# Mutating a minibinder against a DUF2442 domain-containing protein

The target was a DUF2442 domain-containing protein from a Gammaproteobacteria bacterium.

Target sequence: MPNKKYTLKTDLAIFEIKREPLGLWDLWVNSMPTLTFESPEGAANAVNEKRTGYAVWDNQEKEININFNSGNWEQSSDG

Starting binder sequence: MSLEERIAELMSEVRRWLEEAGPSDEELRRLYDEARRKLEENPDSPLYRAMYLVFREELFARARARRRRERAQ

The predicted pose of the binder on its target:
């Protein structure tokens, strides 16, 4: 599968981590791109650390305890 | 001319086209998706790489601008 996608659905946003053709990983928030990372783990960490560029998510006071391997991120093909 | 220089020249041409065409957000996303698909099918194409990079650049810029407006409300 040349293009993988990971999806995390939350009350505030739908996040997607998509591999792009040049080998990097884009974080998408509500079907619009925001940031690019060298790995899908980097994008997932940004969500956990509230550094997504989406202020509604980034400014919440709740602790985020979602990691890439927790099973909350659902893998699919981007196609 | 090097491959990198050719890609940069093509990107400049695509940027000029994009400014004149003035696509809506939906039209830009379709252009981006098509360029992404074409580049995946033709990974060595300087033209599809240039188109992909320019349309990606603009899409990300518009997404940032939209989020900035949303924060200001």
């Amino acid at each position: 599968m040349p293009n993988k996608k990971y999806t995390l659905k939350t009350d505030l946003a739908i996040f997607e981590i998509k591999r792009e053709p040049l080998g990097l990983w884009d974080l998408w928030v509500n079907s619009m791109p925001t940031l690019t990372f060298e790995s899908p783990e980097g994008a997932a960490n940004a969500v956990n650390e509230k550094r997504t560029g989406y202020a509604v998510w980034d400014n919440q006071e709740k602790e985020i305890n979602i990691n890439f391997n927790s099973g909350n991120w659902e893998q699919s093909s981007d196609g | 001319m090097s491959l990198e220089e050719r890609i940069a020249e093509l990107m400049s041409e695509v940027r000029r086209w994009l400014e004149e065409a003035g696509p809506s957000d939906e039209e830009l996303r379709r252009l981006y998706d098509e360029a992404r698909r074409k580049l995946e099918e033709n990974p060595d194409s300087p033209l599809y790489r240039a188109m992909y990079l320019v349309f990606r650049e603009e899409l990300f810029a518009r997404a940032r601008a939209r989020r900035r407006r949303e924060r200001a409300q």

Every structure, and every verdict on whether a mutation strengthened, weakened or preserved binding, was computed rather than measured.

## Trial 1: R67A

Binder R67, on helix 3, hydrogen-bonded to the backbone of target P33. With alanine in its place, the baseline, initially the starting design, was predicted to remain the better binder. The variant could not be placed reliably on the target, perhaps because a methyl side chain cannot supply that bond.

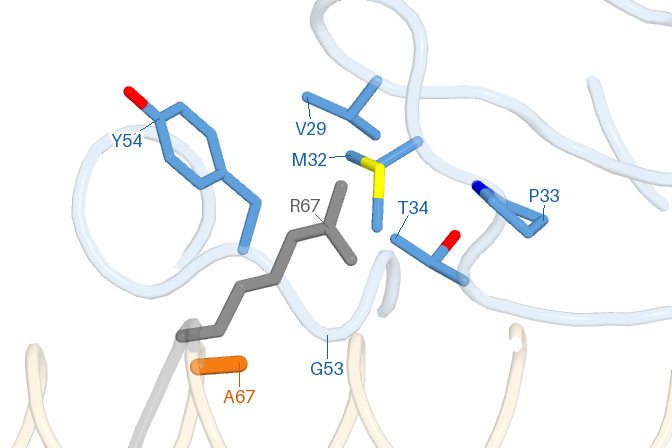
R67A near target P33, T34 and G53, with the old side chain gray, the new one orange and target residues blue. Dashes in these pictures mark polar contacts in a single prediction; the discussion ignores those that don't recur across predictions.

## Trial 2: Y52F and F60H

On helix 3, binder Y52 hydrogen-bonded to target E20 and touched P21 and L22, while binder F60 lay against target D26, P33, T34 and L35. The double mutant's predicted affinity was lower than the baseline's. Its placement was uncertain, and either the missing hydroxyl or the smaller, more polar ring at 60 could have been responsible.

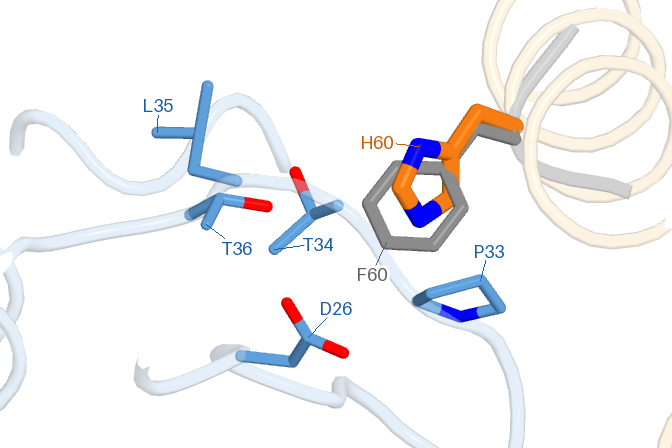
F60H laid onto the earlier pose, beside target D26 and P33 to T36.

## Trial 3: R67V

Valine replaced the arginine that bonded to the backbone of target P33. Recognition of the target was predicted to deteriorate sharply. No dependable arrangement emerged. Like alanine, valine cannot make that bond, and its branched side chain also suits helices poorly, which may have added to the cost.

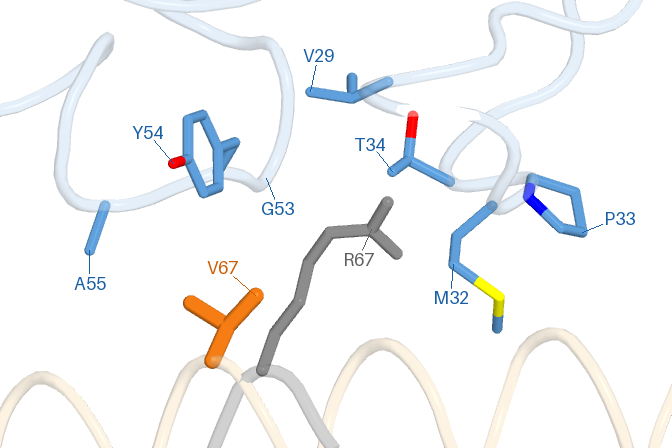
R67V near target M32, P33, T34 and Y54.

## Trial 4: R56H

Binder R56, on helix 3, formed a salt bridge with target D26 and a hydrogen bond to T36. The computed effect of histidine on binding was strongly unfavorable. The complex was left ill-defined, plausibly because histidine is short and mostly uncharged, a poor partner for the aspartate.

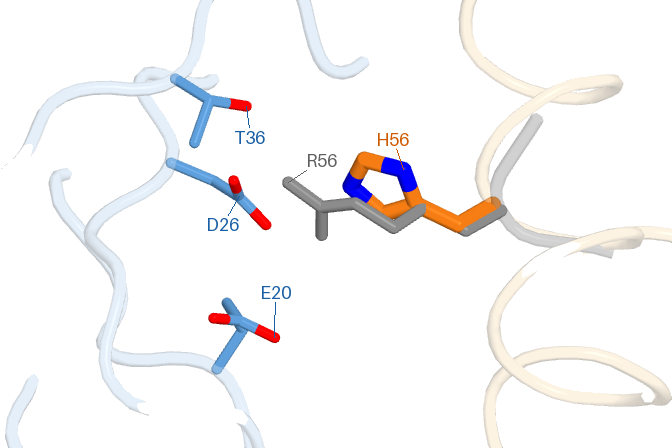
R56H laid onto the earlier pose, with target E20, D26 and T36.

## Trial 5: A63S

Binder A63, on helix 3, rested against target M32 and P33. The serine variant was predicted to outperform the baseline, and it became the new baseline. S63 kept both contacts and added a hydrogen bond to the P33 backbone, while binder R29 gained one to the backbone of target S31. Serine apparently supplied a donor small enough to fit.

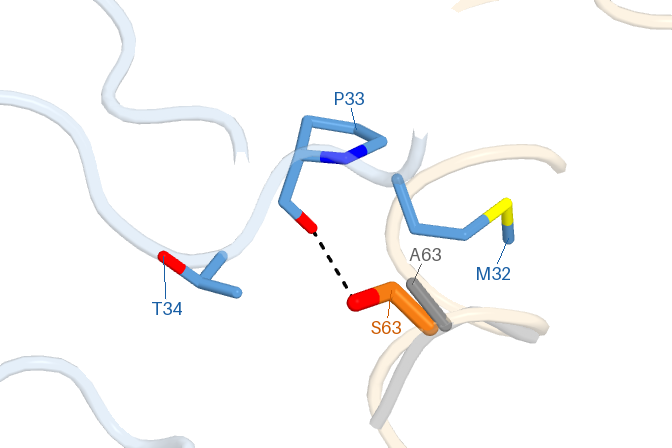
A63S beside target M32, P33 and T34.

## Trial 6: R67A

In the new baseline, binder R67 leaned on target T34 and G53. With alanine there, the variant was expected to match the baseline as a binder, and it was not kept. A67 only grazed G53. Arginine may have become dispensable since trial 1 because binder S63 now bonded to the target's P33 backbone.

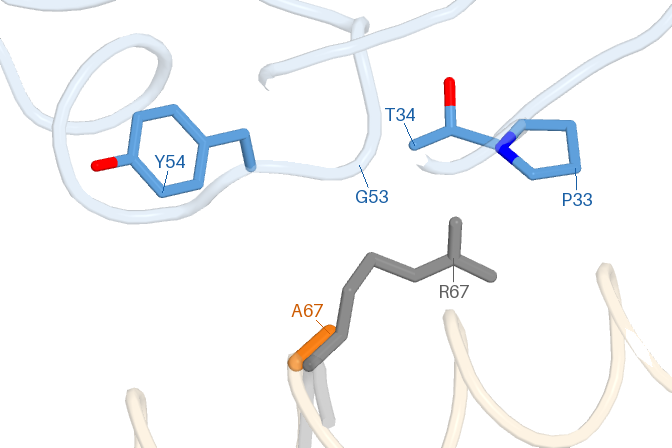
R67A with target P33, T34, G53 and Y54.

## Trial 7: D25M and E40K

On helix 2, binder D25 brushed target M32, while binder E40 hydrogen-bonded to target N3 and touched P21. Predicted affinity for the double mutant was far lower than the baseline's. No trustworthy placement was found. Reversing the charge at 40 may have disturbed the interface, but neither mutation was tested alone.

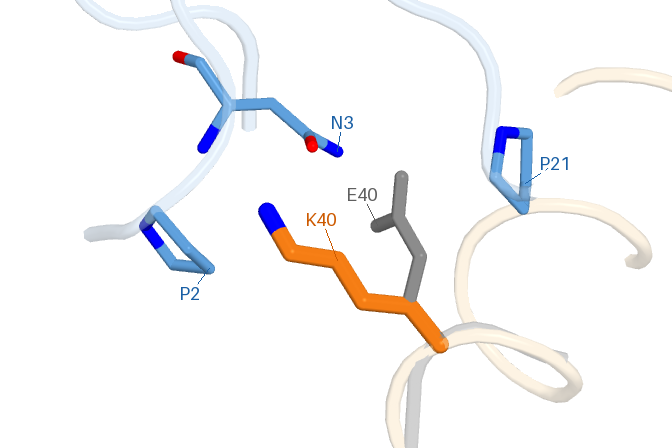
E40K laid onto the earlier pose, near target P2, N3 and P21.

## Trial 8: R36K and F60Y

Binder R36, on helix 2, touched target P21 and formed a salt bridge with D78, while binder F60 covered target D26 and P33 to L35. With both mutated, modelled recognition deteriorated greatly. The binder's position became uncertain. Lysine kept the charge with less reach and tyrosine added a hydroxyl, but this trial could not separate their effects.

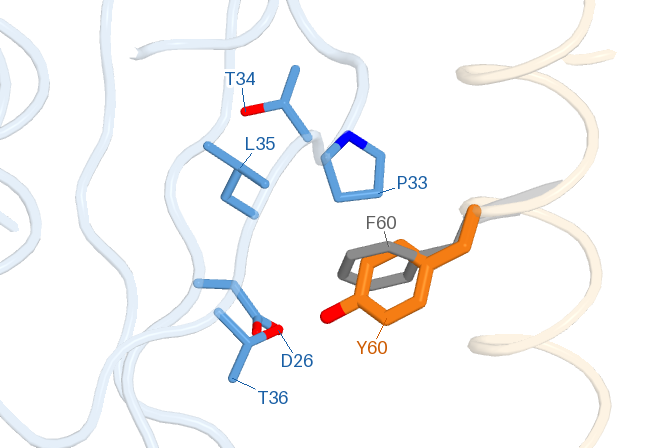
F60Y laid onto the earlier pose, with target D26 and P33 to T36.

## Trial 9: R71A

Binder R71, near the end of helix 3, made only glancing contact with target G53 and A55. The computed effect of alanine on binding was neutral, and the baseline stood. A71 had no lasting contact, and binder R29 lost its bond to target S31, suggesting that neither interaction was essential.

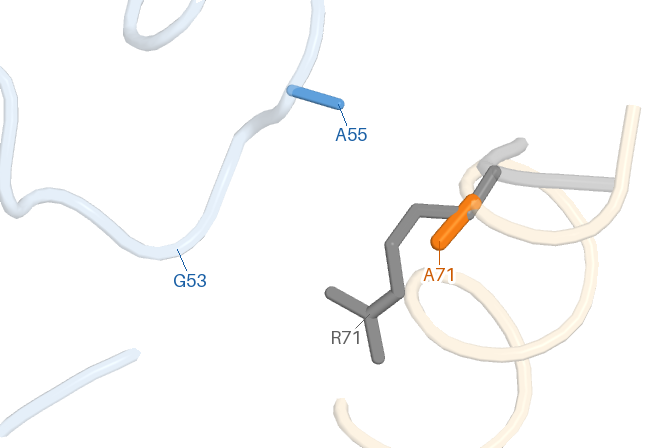
R71A near target G53 and A55.

## Trial 10: S63D

Binder S63 touched target M32 and P33 and bonded to the P33 backbone. The aspartate variant was predicted to underperform the baseline badly. It had no reliable docking position. Larger than alanine or serine and unable to donate that bond, aspartate probably pressed a negative charge toward a backbone carbonyl.

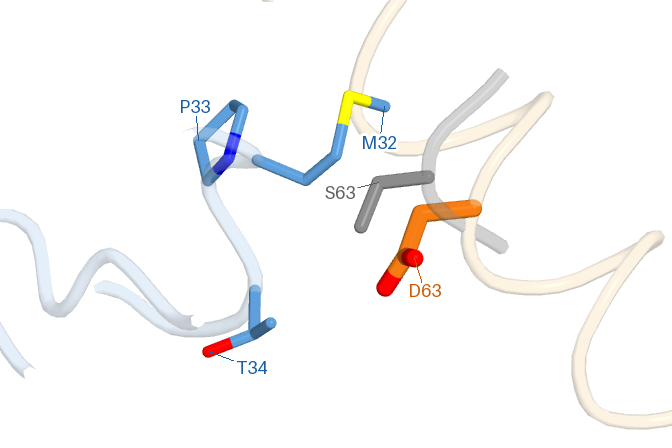
S63D beside target M32, P33 and T34.

## Trial 11: P23V

Binder P23 sat in a loop with no persistent target contact. The valine variant was expected to match the baseline as a binder and was set aside. V23 also stayed clear of the target, which probably explained the indifference.

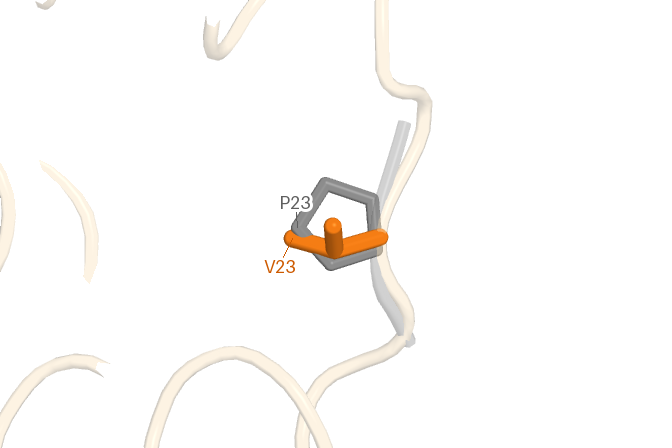
P23V, with no target residue close enough to be drawn.

## Trial 12: F60Y

Binder F60, lying over target D26, P33, T34 and L35, was now mutated alone. Predicted affinity was far lower than the baseline's. The variant could not be positioned with confidence, suggesting that the site had no room or partner for an added hydroxyl. This mutation could account for the loss in trial 8, leaving the effect of R36K unknown.

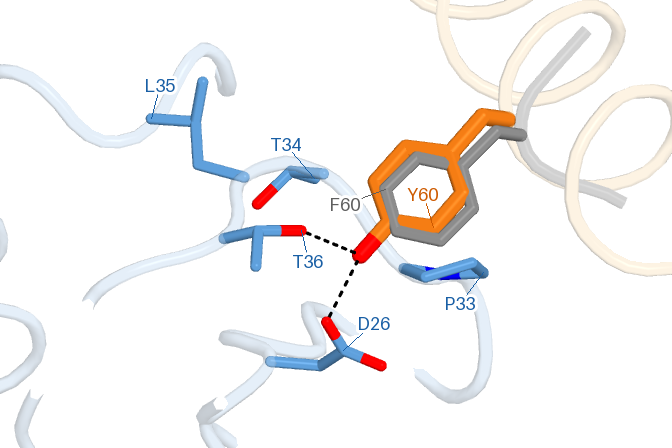
F60Y with target D26 and P33 to T36.

## Trial 13: R56Y

Tyrosine replaced the arginine that engaged target D26 and T36. Recognition was predicted to deteriorate severely. The binder adopted a different pose, in which Y56 had no sustained target contact. Together with R56H, this suggested that the site needed a long, positively charged side chain, which neither ring could imitate.

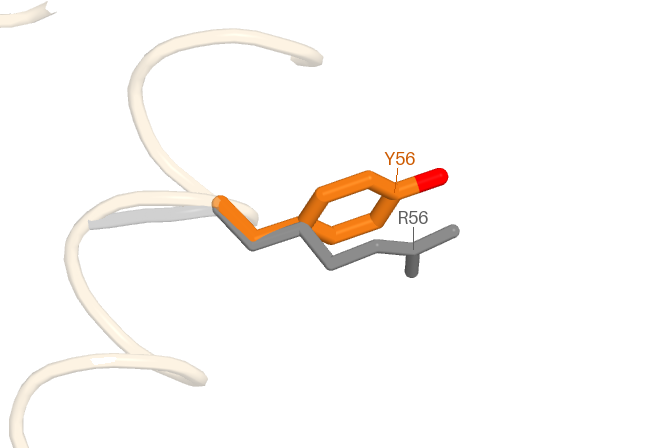
R56Y, with the old binder laid onto the new pose and no target residue near enough to draw.

## Trial 14: L3R and R67A

Binder L3, on helix 1, had no regular target contact, while binder R67 touched target T34 and G53. The pair's computed effect on binding was neutral, and neither mutation was kept. R3 remained off the interface and A67 just brushed G53, echoing trial 6.

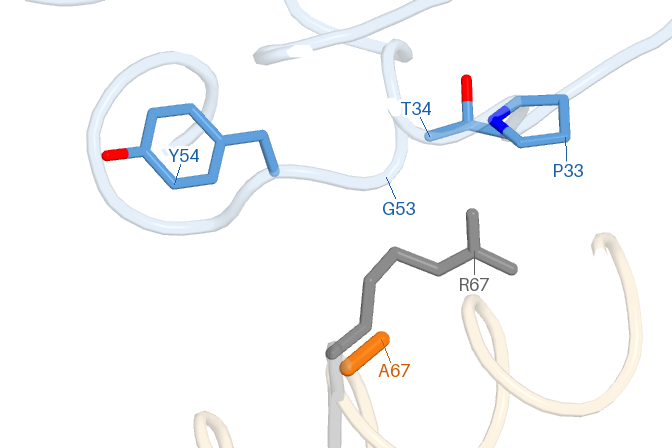
R67A near target P33, T34, G53 and Y54.

## Trial 15: R67A and R71A

Binder R67 lay against target T34 and G53, and binder R71, one turn along, skimmed target G53 and A55. The double alanine variant was predicted to outperform the baseline by a wide margin, and it became the new baseline.

A67 now met target Y54, and A71 met target A55 and V56. Binder R64 gained a hydrogen bond to the target's T34 backbone, binder L39 reached target L22, and binder R29 shifted its packing from target S31 to W28. The salt bridge from binder R36 to target D78 and the bond from binder E40 to target N3 were lost.

Each mutation alone had been neutral on the same baseline, so the gain required both. Removing both long side chains probably let the end of helix 3 settle closer to the target.

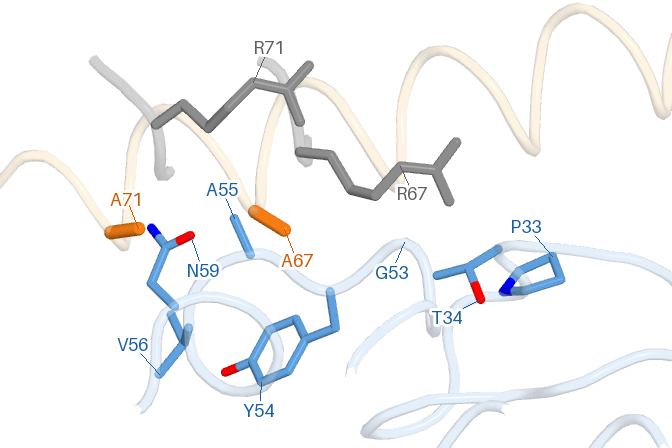
R67A and R71A with target T34, Y54, A55 and V56.

## Trial 16: L53E and E70A

On helix 3, binder L53 contacted target L22, while binder E70 hydrogen-bonded to target Y54 and lay against Y54 and V56. With both mutated, predicted affinity was far lower than the baseline's. E53 scarcely reached L22, A70 lost touch with the target, and the contacts that binder R29, L39 and R64 had just gained disappeared. Binder R29 returned to target S31, and binder L59 picked up target M32. A charge beside leucine, the lost bond to Y54, or both may have unseated the helix.

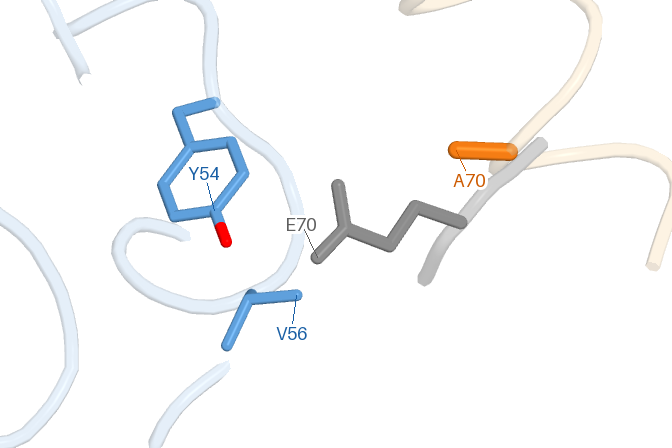
E70A beside target Y54 and V56.

## Trial 17: A71L

Binder A71 sat against target A55 and V56. With leucine there, recognition was predicted to continue essentially unaltered, so alanine stayed. L71 kept both contacts and also reached target N59, suggesting spare room at this edge of the interface.

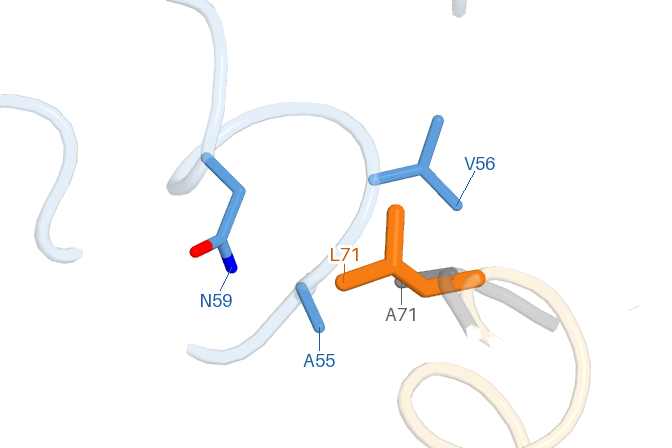
A71L with target A55, V56 and N59.

## Trial 18: A71F

Phenylalanine replaced the same alanine beside target A55 and V56. Its computed effect on binding was neutral, and the baseline was retained. Like leucine, F71 touched both residues and target N59, so extra nonpolar bulk seemed tolerated but unrewarded.

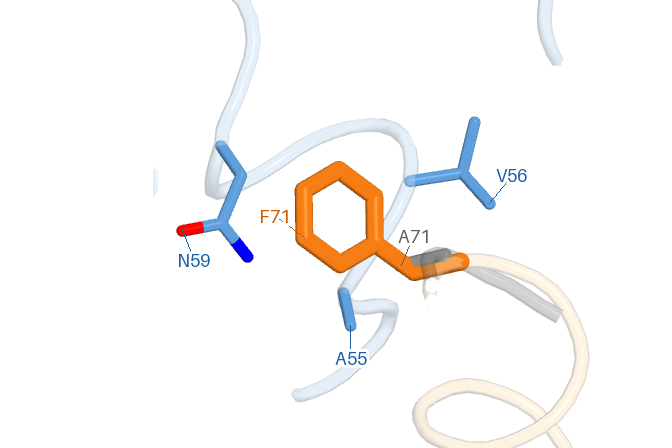
A71F with target A55, V56 and N59.

## What the predictions favored

The best design came from trial 15 and carried A63S, R67A and R71A. It was predicted to bind far better than the start.

Final binder sequence: MSLEERIAELMSEVRRWLEEAGPSDEELRRLYDEARRKLEENPDSPLYRAMYLVFREELFARSRARARREAAQ

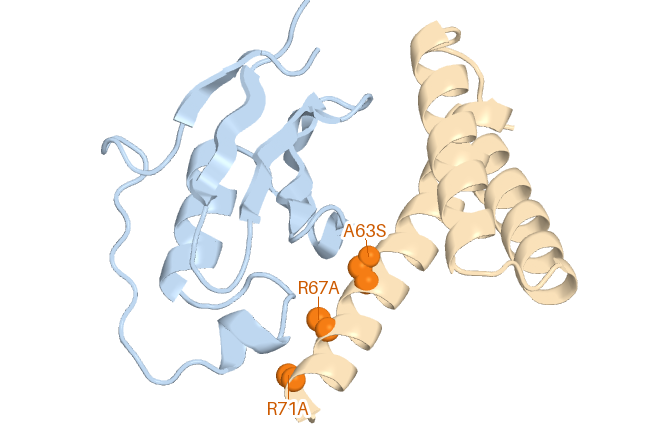
The whole final complex, with the target pale blue, the binder pale orange and side chains that differ from the start as orange spheres.

The predictions favored an interface carried mainly by binder helix 3. Single mutations gave the clearest evidence: arginine at 56 to engage target D26 and T36, phenylalanine at 60 over target P33 to L35, and serine at 63 to bond to the P33 backbone. Histidine or tyrosine at 56, tyrosine at 60 and aspartate at 63 were the substitutions most clearly to avoid.

Binder L39, E40, Y52 and L53 covered the target's P21 and L22 patch, with Y52 also bonding to target E20, while binder R64 and E70 bonded to target T34 and Y54 respectively. This mix of nonpolar cover and hydrogen bonds looked worth preserving, although none of these positions was tested alone.

Against target Y54, A55 and V56, the predictions favored removing both binder arginines, at 67 and 71, with S63 already in place. Alanine then suited 67, while 71 accepted a nonpolar side chain as small as alanine or as large as phenylalanine.